Designing a minibinder against a TIGR01244 family phosphatase

The target is a TIGR01244 family phosphatase from Sphingomonadales.

Target sequence: MTTPTPLDDKVFVAGQIAPEEMRALAEQGFRSVIGNRPDGEEPGQPTWAELSAAAREAGLEAKLIPIASAEDMEARKAEFAKATAEMPGPILAFCRTGTRSARLYEAAQE

Starting binder sequence: NDEELVDRMSDEEFYSLMRRLIEERLSSPDAKIRFNLVVNHLEANAADMSKAEWRRFEKALRKMLRRSSDPDARRIIRMLLLFAKRKRREQ

Structure prediction before any mutation:
């Protein structure tokens, strides 16, 4: 089971989530997920379509803010800040390992 | 004194204490959920966390502390910080 890393009292980060984990995340108390990983980075990676469908079935809000580069991170940090402010918490943001999501969070604080 | 208590407790005793304080002292259901998520993270990961991971966790706790006015929540955050600092030094 994924045990997300807190970045503050609302926003948590983790590595890749499986669709099957969404119900458990909702049971832990998460209300929203934000995907920061573009589709197609690795063979066998769940698609956003699969992940968002599983999230919504579990009662979670779901939003994709894909980050593939430093340029993406700069271009999308305001969108991430708005999403984390507006979506119900606790929020889980994820990518492959959680590192990109954590860096995006930090960029959004500036 | 919380510092002495946290310094001497086993990890499992610490997690049990945190969960008890969260349930008994915090009145907000949302706060209970959020703090239990933090304890879940520690319970699953603390044995394998690097110094860098502990520093990030401490940073998150300091952010929570700056934002909290509830004395019971603040005590819980300070005890989590004491635990995190002890664990980081043990690395």
């Amino acid at each position: 089971m994924t045990t997300p890393t807190p970045l503050d009292d609302k926003v948590f980060v983790a590595g890749q989530i499986a669709p099957e984990e969404m119900r458990a995340l909702a049971e832990q108390g998460f209300r929203s997920v934000i995907g920061n990983r573009p589709d197609g980075e690795e063979p066998g990676q769940p698609t956003w379509a699969e992940l968002s469908a599983a999230a919504r079935e579990a009662g979670l809000e779901a939003k994709l803010i894909p980050i593939a580069s430093a340029e993406d991170m700069e271009a999308r940090k305001a969108e991430f800040a708005k999403a984390t402010a507006e979506m119900p918490g606790p929020i889980l943001a994820f990518c492959r390992t959680g590192t990109r999501s954590a860096r995006l969070y930090e960029a959004a604080q500036e | 004194n919380d510092e002495e208590l946290v310094d001497r407790m086993s990890d499992e005793e610490f997690y049990s204490l945190m969960r008890r304080l969260i349930e008994e002292r915090l009145s907000s259901p949302d706060a209970k959920i959020r703090f239990n998520l933090v304890v879940n993270h520690l319970e699953a990961n603390a044995a394998d966390m690097s110094k860098a991971e502990w520093r990030r966790f401490e940073k998150a706790l300091r952010k929570m502390l700056r934002r909290s006015s509830d004395p019971d929540a603040r005590r819980i955050i300070r005890m989590l910080l004491l635990f995190a600092k002890r664990k980081r030094r043990e690395q």

All structures and outcomes described here are computed predictions, plausible but untested by experiment.

The starting binder is our first reference. Its Lys63 rests against the target's Asp8 and hydrogen-bonds to Tyr105. Is there any binding benefit from K63Y? None: it is a predicted liability. Tyr63 still meets Asp8 but bonds to target Gln109 instead, and binder Arg67 loses its salt bridge to Asp8, which may account for the decline.

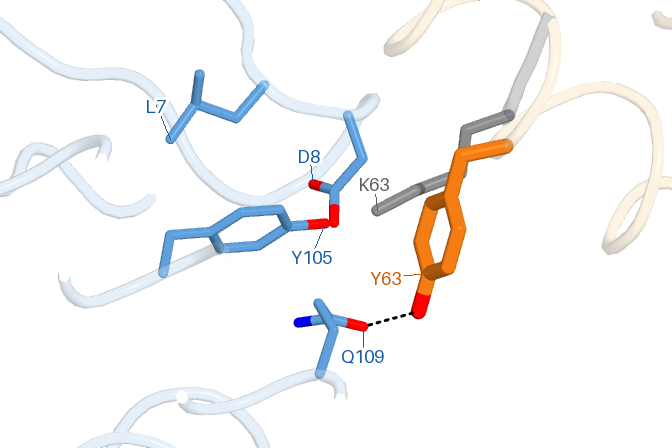
K63Y, with the old side chain gray, the new one orange, and target Leu7, Asp8, Tyr105 and Gln109 blue. In every panel, a dashed line is a polar contact in that particular model; the text follows the consensus of the predictions, so the two can differ.

Binder Leu37 nestles among the target's Phe12, Gln28, Phe30 and Pro90, while Asn45 hydrogen-bonds to target Thr3. Which way does L37G/N45Y move predicted binding? Steeply downward. The mutant has no reliable placement. Glycine probably leaves a largely hydrophobic patch uncovered, though Tyr45 may share the blame.

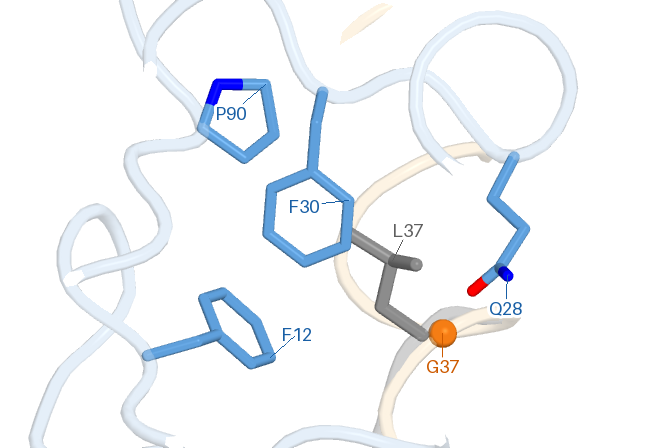
L37G laid onto the reference pose, with target Phe12, Gln28, Phe30 and Pro90.

L37I/A44L changes the same leucine along with Ala44, which touches target Thr3. What word describes the expected effect on binding? Decline, and a large one. Again no dependable pose emerges. Isoleucine branches closer to the backbone and may fit the patch poorly, or Leu44 may crowd Thr3.

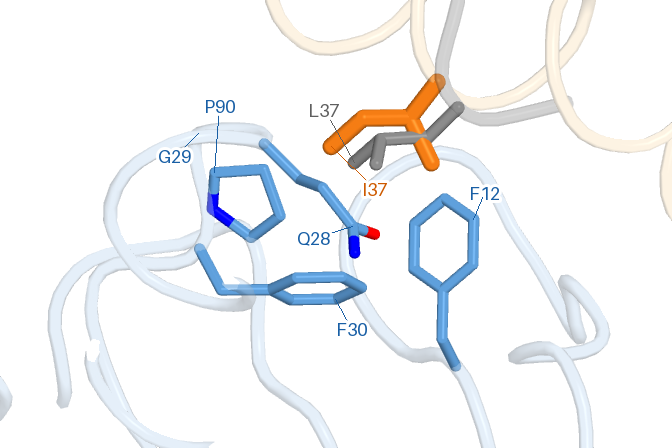
L37I beside target Phe12, Gln28, Phe30 and Pro90.

Binder Ile33 lies against target Gly29, and Met64 against target Asp8 and Asp9. Would I33T/M64W be worth keeping? No, modelled binding falls sharply. Thr33 still reaches Gly29, Trp64 keeps only Asp9, and binder His41 loses a hydrogen bond to the target's Thr3 backbone. Added polarity at 33 or excess bulk at 64 could be responsible.

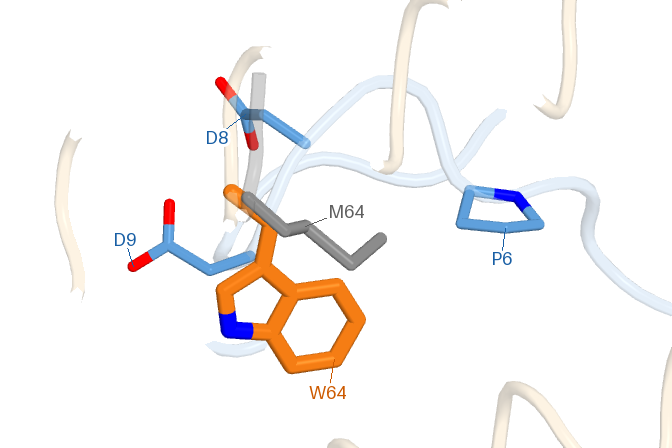
M64W beside target Pro6, Asp8 and Asp9.

L37F/N40D alters the leucine on the hydrophobic patch and Asn40, which only grazes target Thr3 and Gln28. Does binding gain anything? No, the pair is predicted to be a severe liability. The binder's position becomes uncertain. The ring may be too large for the site, and the new charge may also be unwelcome.

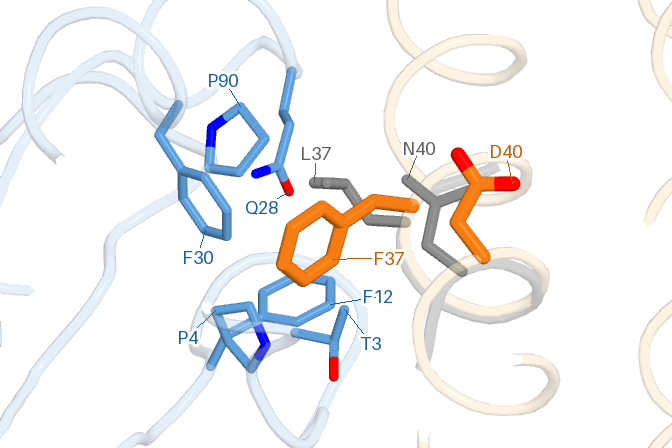
L37F/N40D laid onto the reference pose, with target Thr3, Phe12, Gln28, Phe30 and Pro90.

Binder Arg67 forms salt bridges with target Asp8 and Asp9. Where does binding go when L37K/R67H replaces both it and the patch-covering leucine? Far downward, in the prediction. There is no trustworthy pose to inspect, but lysine would bring charge to an oily surface, and the shorter, mostly neutral histidine is unlikely to sustain the salt bridges.

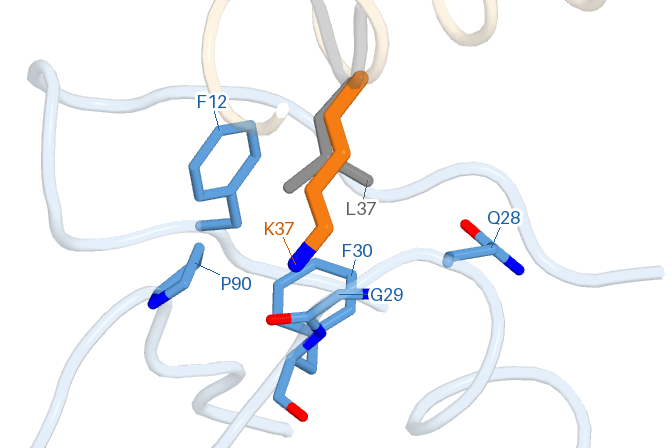
L37K laid onto the reference pose, with target Phe12, Gln28, Phe30 and Pro90.

K63I returns to the lysine that contacts target Asp8 and Tyr105. What is the computed result? Improvement, and this mutant becomes the reference. Ile63 merely brushes target Leu7, Asp8 and Tyr105, and binder His41 loses its bond to the Thr3 backbone, so the contacts do not explain the gain.

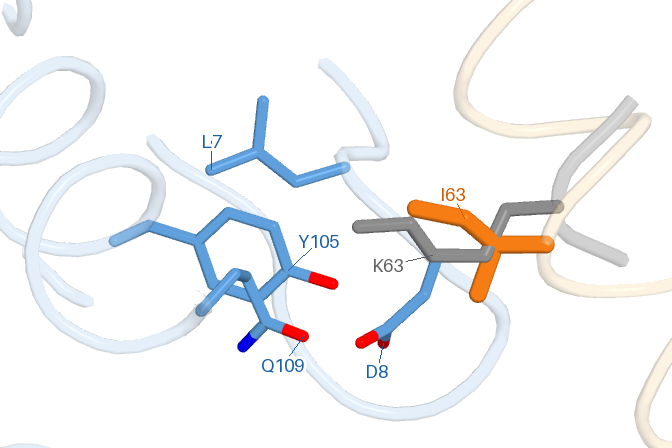
K63I beside target Leu7, Asp8, Tyr105 and Gln109.

Binder His41 hydrogen-bonds to the target's Pro4 backbone and lies along Thr5 and Pro6, while Ala60 touches target Leu7. Should H41L/A60M be kept? No, predicted binding drops greatly. The binder shifts, with Leu41 meeting target Pro4 and Phe12, and Met60 meeting Pro6, Asp9 and Phe12. New contacts form elsewhere, but binder Val38 leaves Pro6 and Ala44 leaves Thr3, suggesting a poorer fit along the target's N-terminal loop.

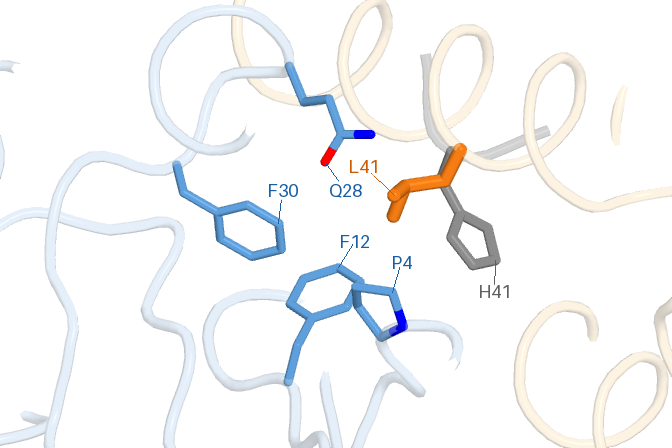
H41L, with the old binder laid onto the new pose, near target Pro4, Phe12, Gln28 and Phe30.

Binder Val38 sits against target Pro6 and Phe12. Does V38W offer any advantage? None: it carries a heavy predicted cost. Trp38 retains both partners and reaches target Asp8, which binder Met64 no longer touches. The large ring probably crowds a space better suited to valine.

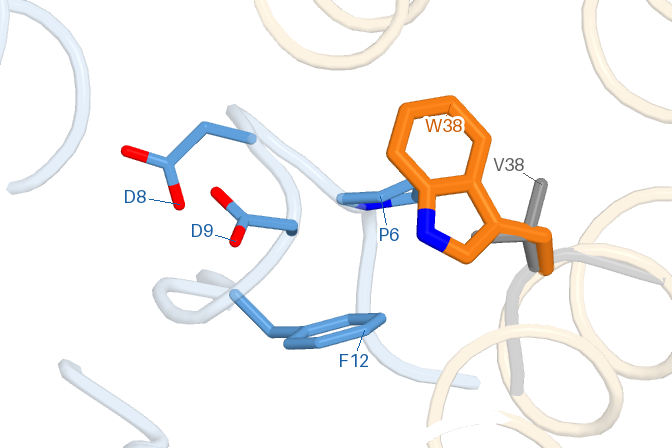
V38W beside target Pro6, Asp8, Asp9 and Phe12.

L37I/R67K makes conservative changes to the leucine on the hydrophobic patch and to the arginine, now paired with target Asp8. In which direction does modelled binding change? Sharply downward. Lys67 preserves the salt bridge, while Ile37 keeps target Phe12, Phe30 and Pro90 but loses Gln28. Side-chain shape seems to matter, though this mutant cannot separate the two effects.

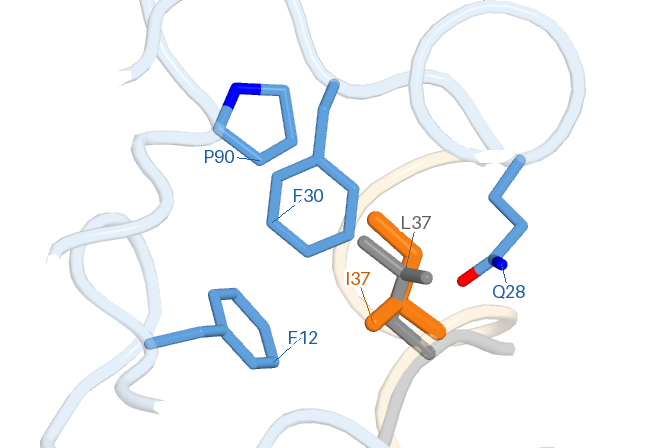
L37I with target Phe12, Gln28, Phe30 and Pro90.

I33L/H41L replaces the isoleucine on target Gly29 and the histidine along target Pro4, Thr5 and Pro6. How would you sum up the predicted effect? A large decline. Leu33 moves to target Pro90, and Leu41 again meets Pro4 and Phe12, without the backbone bond. Despite new contacts elsewhere, binder Ala44 again leaves Thr3. The repetition casts suspicion on H41L without isolating it.

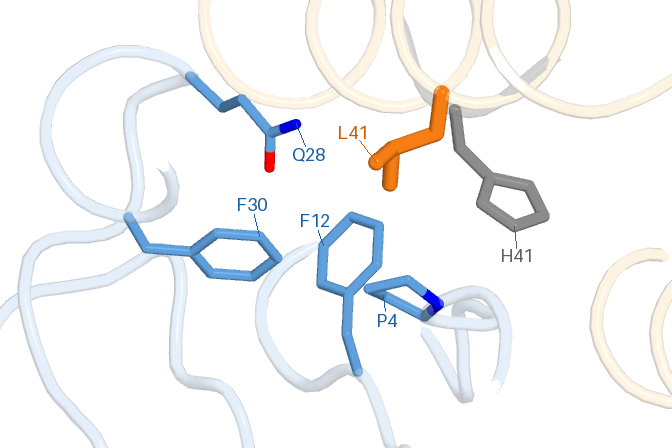
H41L, with the old binder laid onto the new pose, beside target Pro4, Phe12, Gln28 and Phe30.

Binder Tyr15 has no lasting contact with the target, whereas Met64 lies against its Asp8 and Asp9. Is Y15M/M64F worth adopting? Yes, binding is predicted to improve, and both mutations join the reference. Met15 also lacks a steady partner, Phe64 rests on Asp9, and binder Arg34 regains a hydrogen bond to the Asp9 backbone. The rigid ring may seat this loop better, although an indirect contribution from Met15 remains possible.

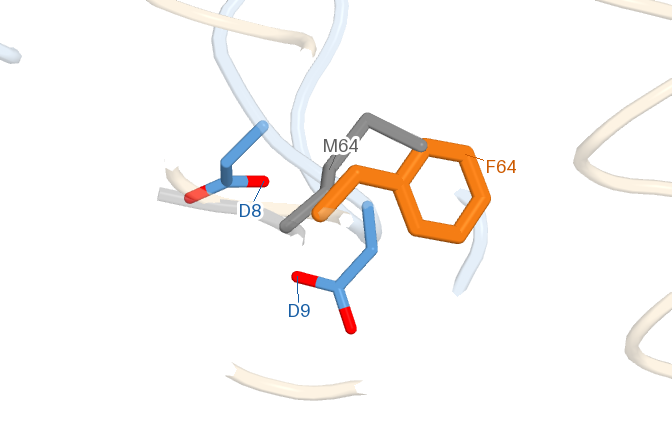
M64F beside target Asp8 and Asp9.

Binder Arg34 now bonds to that backbone, and Ala60 touches target Pro6 and Leu7. Is there any benefit from R34V/A60I? Yes, a predicted one, and the pair is carried into the reference. Val34 leans on Asp9, and Ile60 covers Pro6 and Leu7. Some contacts disappear, including binder Leu37 with Gln28 and the His41 bond to Pro4. Fuller nonpolar packing may outweigh those losses, but neither mutation can be credited alone.

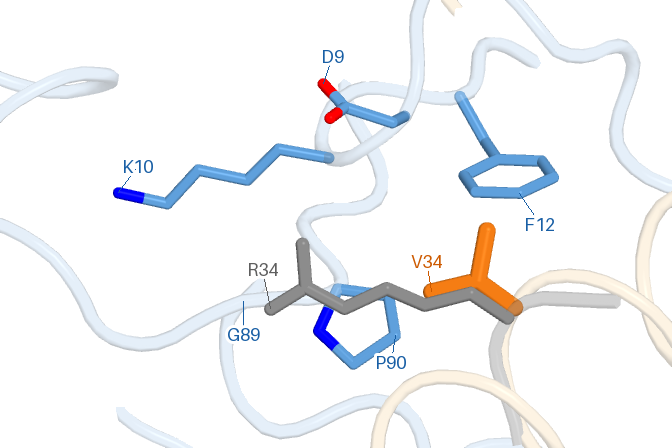
R34V beside target Asp9, Lys10, Phe12 and Pro90.

In this reference, Leu37 contacts target Phe12, Phe30 and Pro90. Which way does L37I alone take binding? Downward, according to the prediction. Ile37 keeps the same partners, so the cause is presumably a subtler difference in fit. With no accompanying mutation, the preference for leucine is clear.

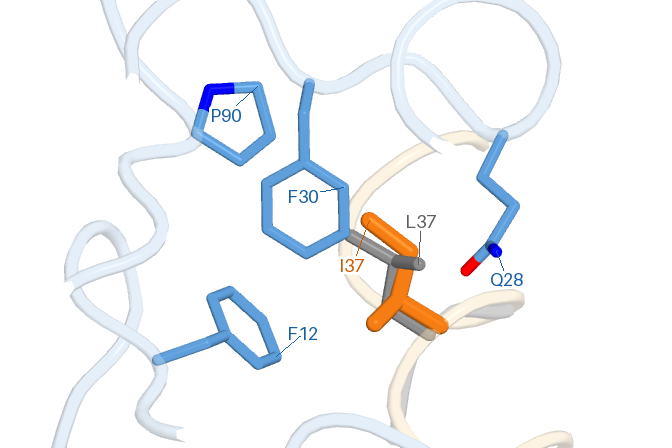
L37I near target Phe12, Gln28, Phe30 and Pro90.

Binder Asn40 skims target Thr3 and Gln28, and Phe57 presses on target Pro6. What word fits the modelled effect of N40H/F57W? Decline, by a wide margin. His40 hardly reaches Thr3, and Trp57 stays on Pro6. Binder Phe64 gains Pro6, His41 trades it for a bond to Pro4, and Ala44 leaves Thr3. The bigger ring may disturb the packing around the proline.

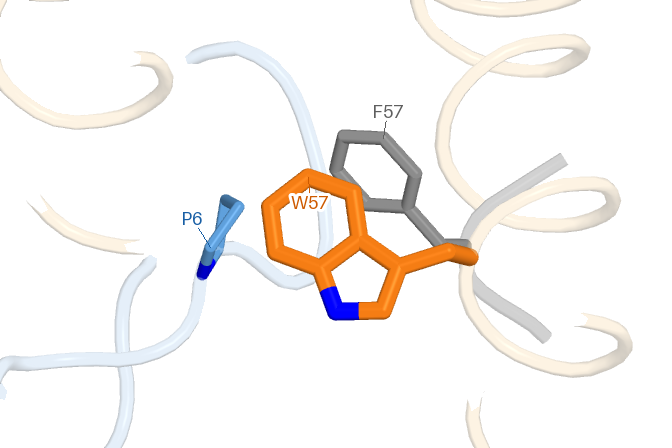
F57W beside target Pro6.

Binder His41 lies along target Thr5 and Pro6, and Ile60 along Pro6 and Leu7. Would H41Y/I60A be worth keeping? Not especially: predicted binding barely changes, and the reference stands. Tyr41 keeps histidine's partners, Ala60 loses Pro6, and binder Lys59 gains a salt bridge to target Glu106. Both mutations may be tolerated, or their effects may cancel.

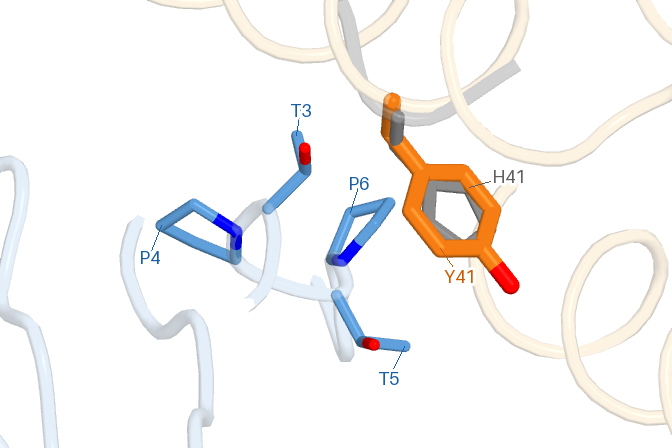
H41Y beside target Thr3, Pro4, Thr5 and Pro6.

Binder Ile33 now touches target Gly29 and Pro90, and Phe64 touches target Asp8 and Asp9. Does I33K/F64Y help binding? No, it is expected to do considerable harm. Lys33 keeps only Gly29. Tyr64 adds a hydrogen bond to the Asp8 backbone, yet binder Val38, Phe57 and Ile60 all lose Pro6. The new bond probably cannot repay so much lost packing.

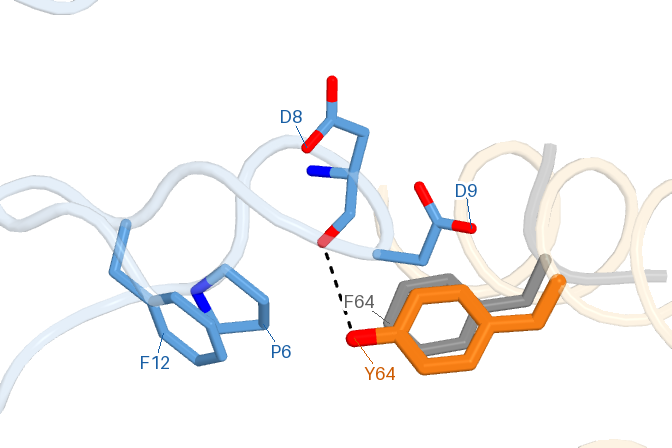
F64Y beside target Pro6, Asp8, Asp9 and Phe12.

N40S/H41W changes the asparagine that skims target Thr3 and Gln28, and the histidine on Thr5 and Pro6. Does predicted binding rise or fall? It stays about level, so the reference is retained. Ser40 just grazes Thr3. Trp41 spans Thr3, Thr5 and Pro6 and hydrogen-bonds to Thr5, but binder Phe57 loses Pro6, perhaps offsetting those additions.

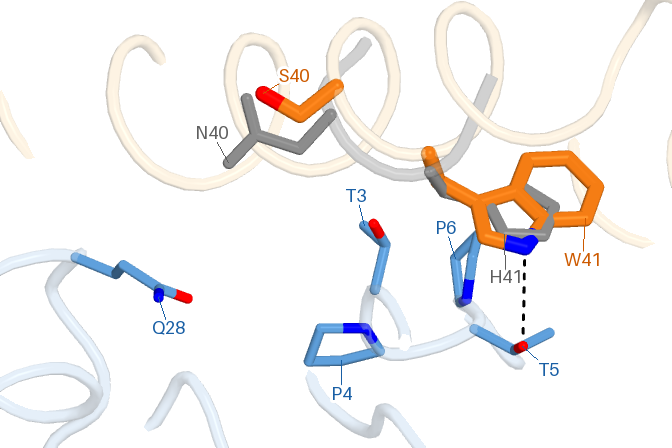
N40S/H41W beside target Thr3, Pro4, Thr5, Pro6 and Gln28.

Binder Ile60 covers target Pro6 and Leu7, while Arg67 pairs with target Asp8 and Asp9. Put briefly, what does I60E/R67P do to computed binding? It brings a steep decline. The binder shifts, with Glu60 bonding to target Thr5 and touching Val13 and Ala102, while Pro67 scarcely reaches Leu7 and Asp8. Lost salt bridges, a proline within a helix and a charge at a nonpolar site are all plausible causes.

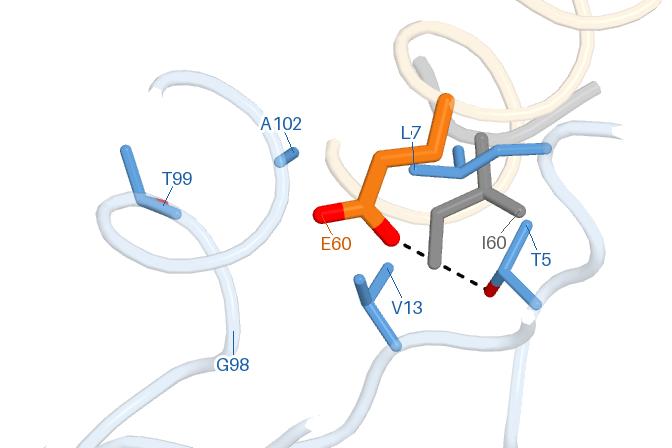
I60E, with the old binder laid onto the new pose, near target Thr5, Leu7, Val13 and Ala102.

The best design carries Y15M/R34V/A60I/K63I/M64F and is predicted to bind far better than the start, with a confidently modelled interface.

Its sequence is: NDEELVDRMSDEEFMSLMRRLIEERLSSPDAKIVFNLVVNHLEANAADMSKAEWRRFEKILRIFLRRSSDPDARRIIRMLLLFAKRKRREQ

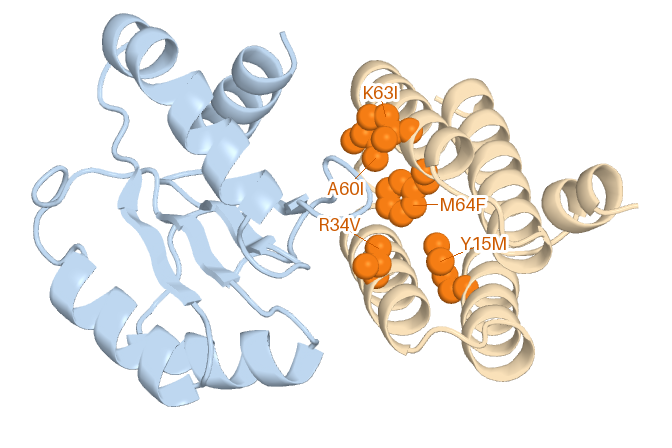
The whole final complex, with the target pale blue, the binder pale orange and the side chains that differ from the start as orange spheres.

The predictions favor a binder whose third and fourth helices lay closely fitted, mostly nonpolar side chains over the target's loops and Phe12. Position 37 wants leucine against target Phe12, Phe30 and Pro90, with Ile33 nearby on Gly29 and Pro90. Binder Val38, Phe57 and Ile60 gather around target Pro6, and Ala44 meets Thr3. Position 41 appears to suit a ring along target Thr5 and Pro6: histidine serves, and mutants carrying tyrosine or tryptophan hold level. At the target's acidic Asp8 and Asp9, the favored combination is Val34 and Phe64 for packing and Arg67 for charge, with isoleucine preferred at the peripheral position 63.

The clearest things to avoid, on these predictions, are isoleucine at 37, tryptophan at 38 and tyrosine at 63. Paired mutations also argue against the other replacements tried at 37, polar residues at 33, leucine at 41, larger rings at 57 or 64, glutamate at 60 and the loss of Arg67, although there the blame cannot be assigned to a single change.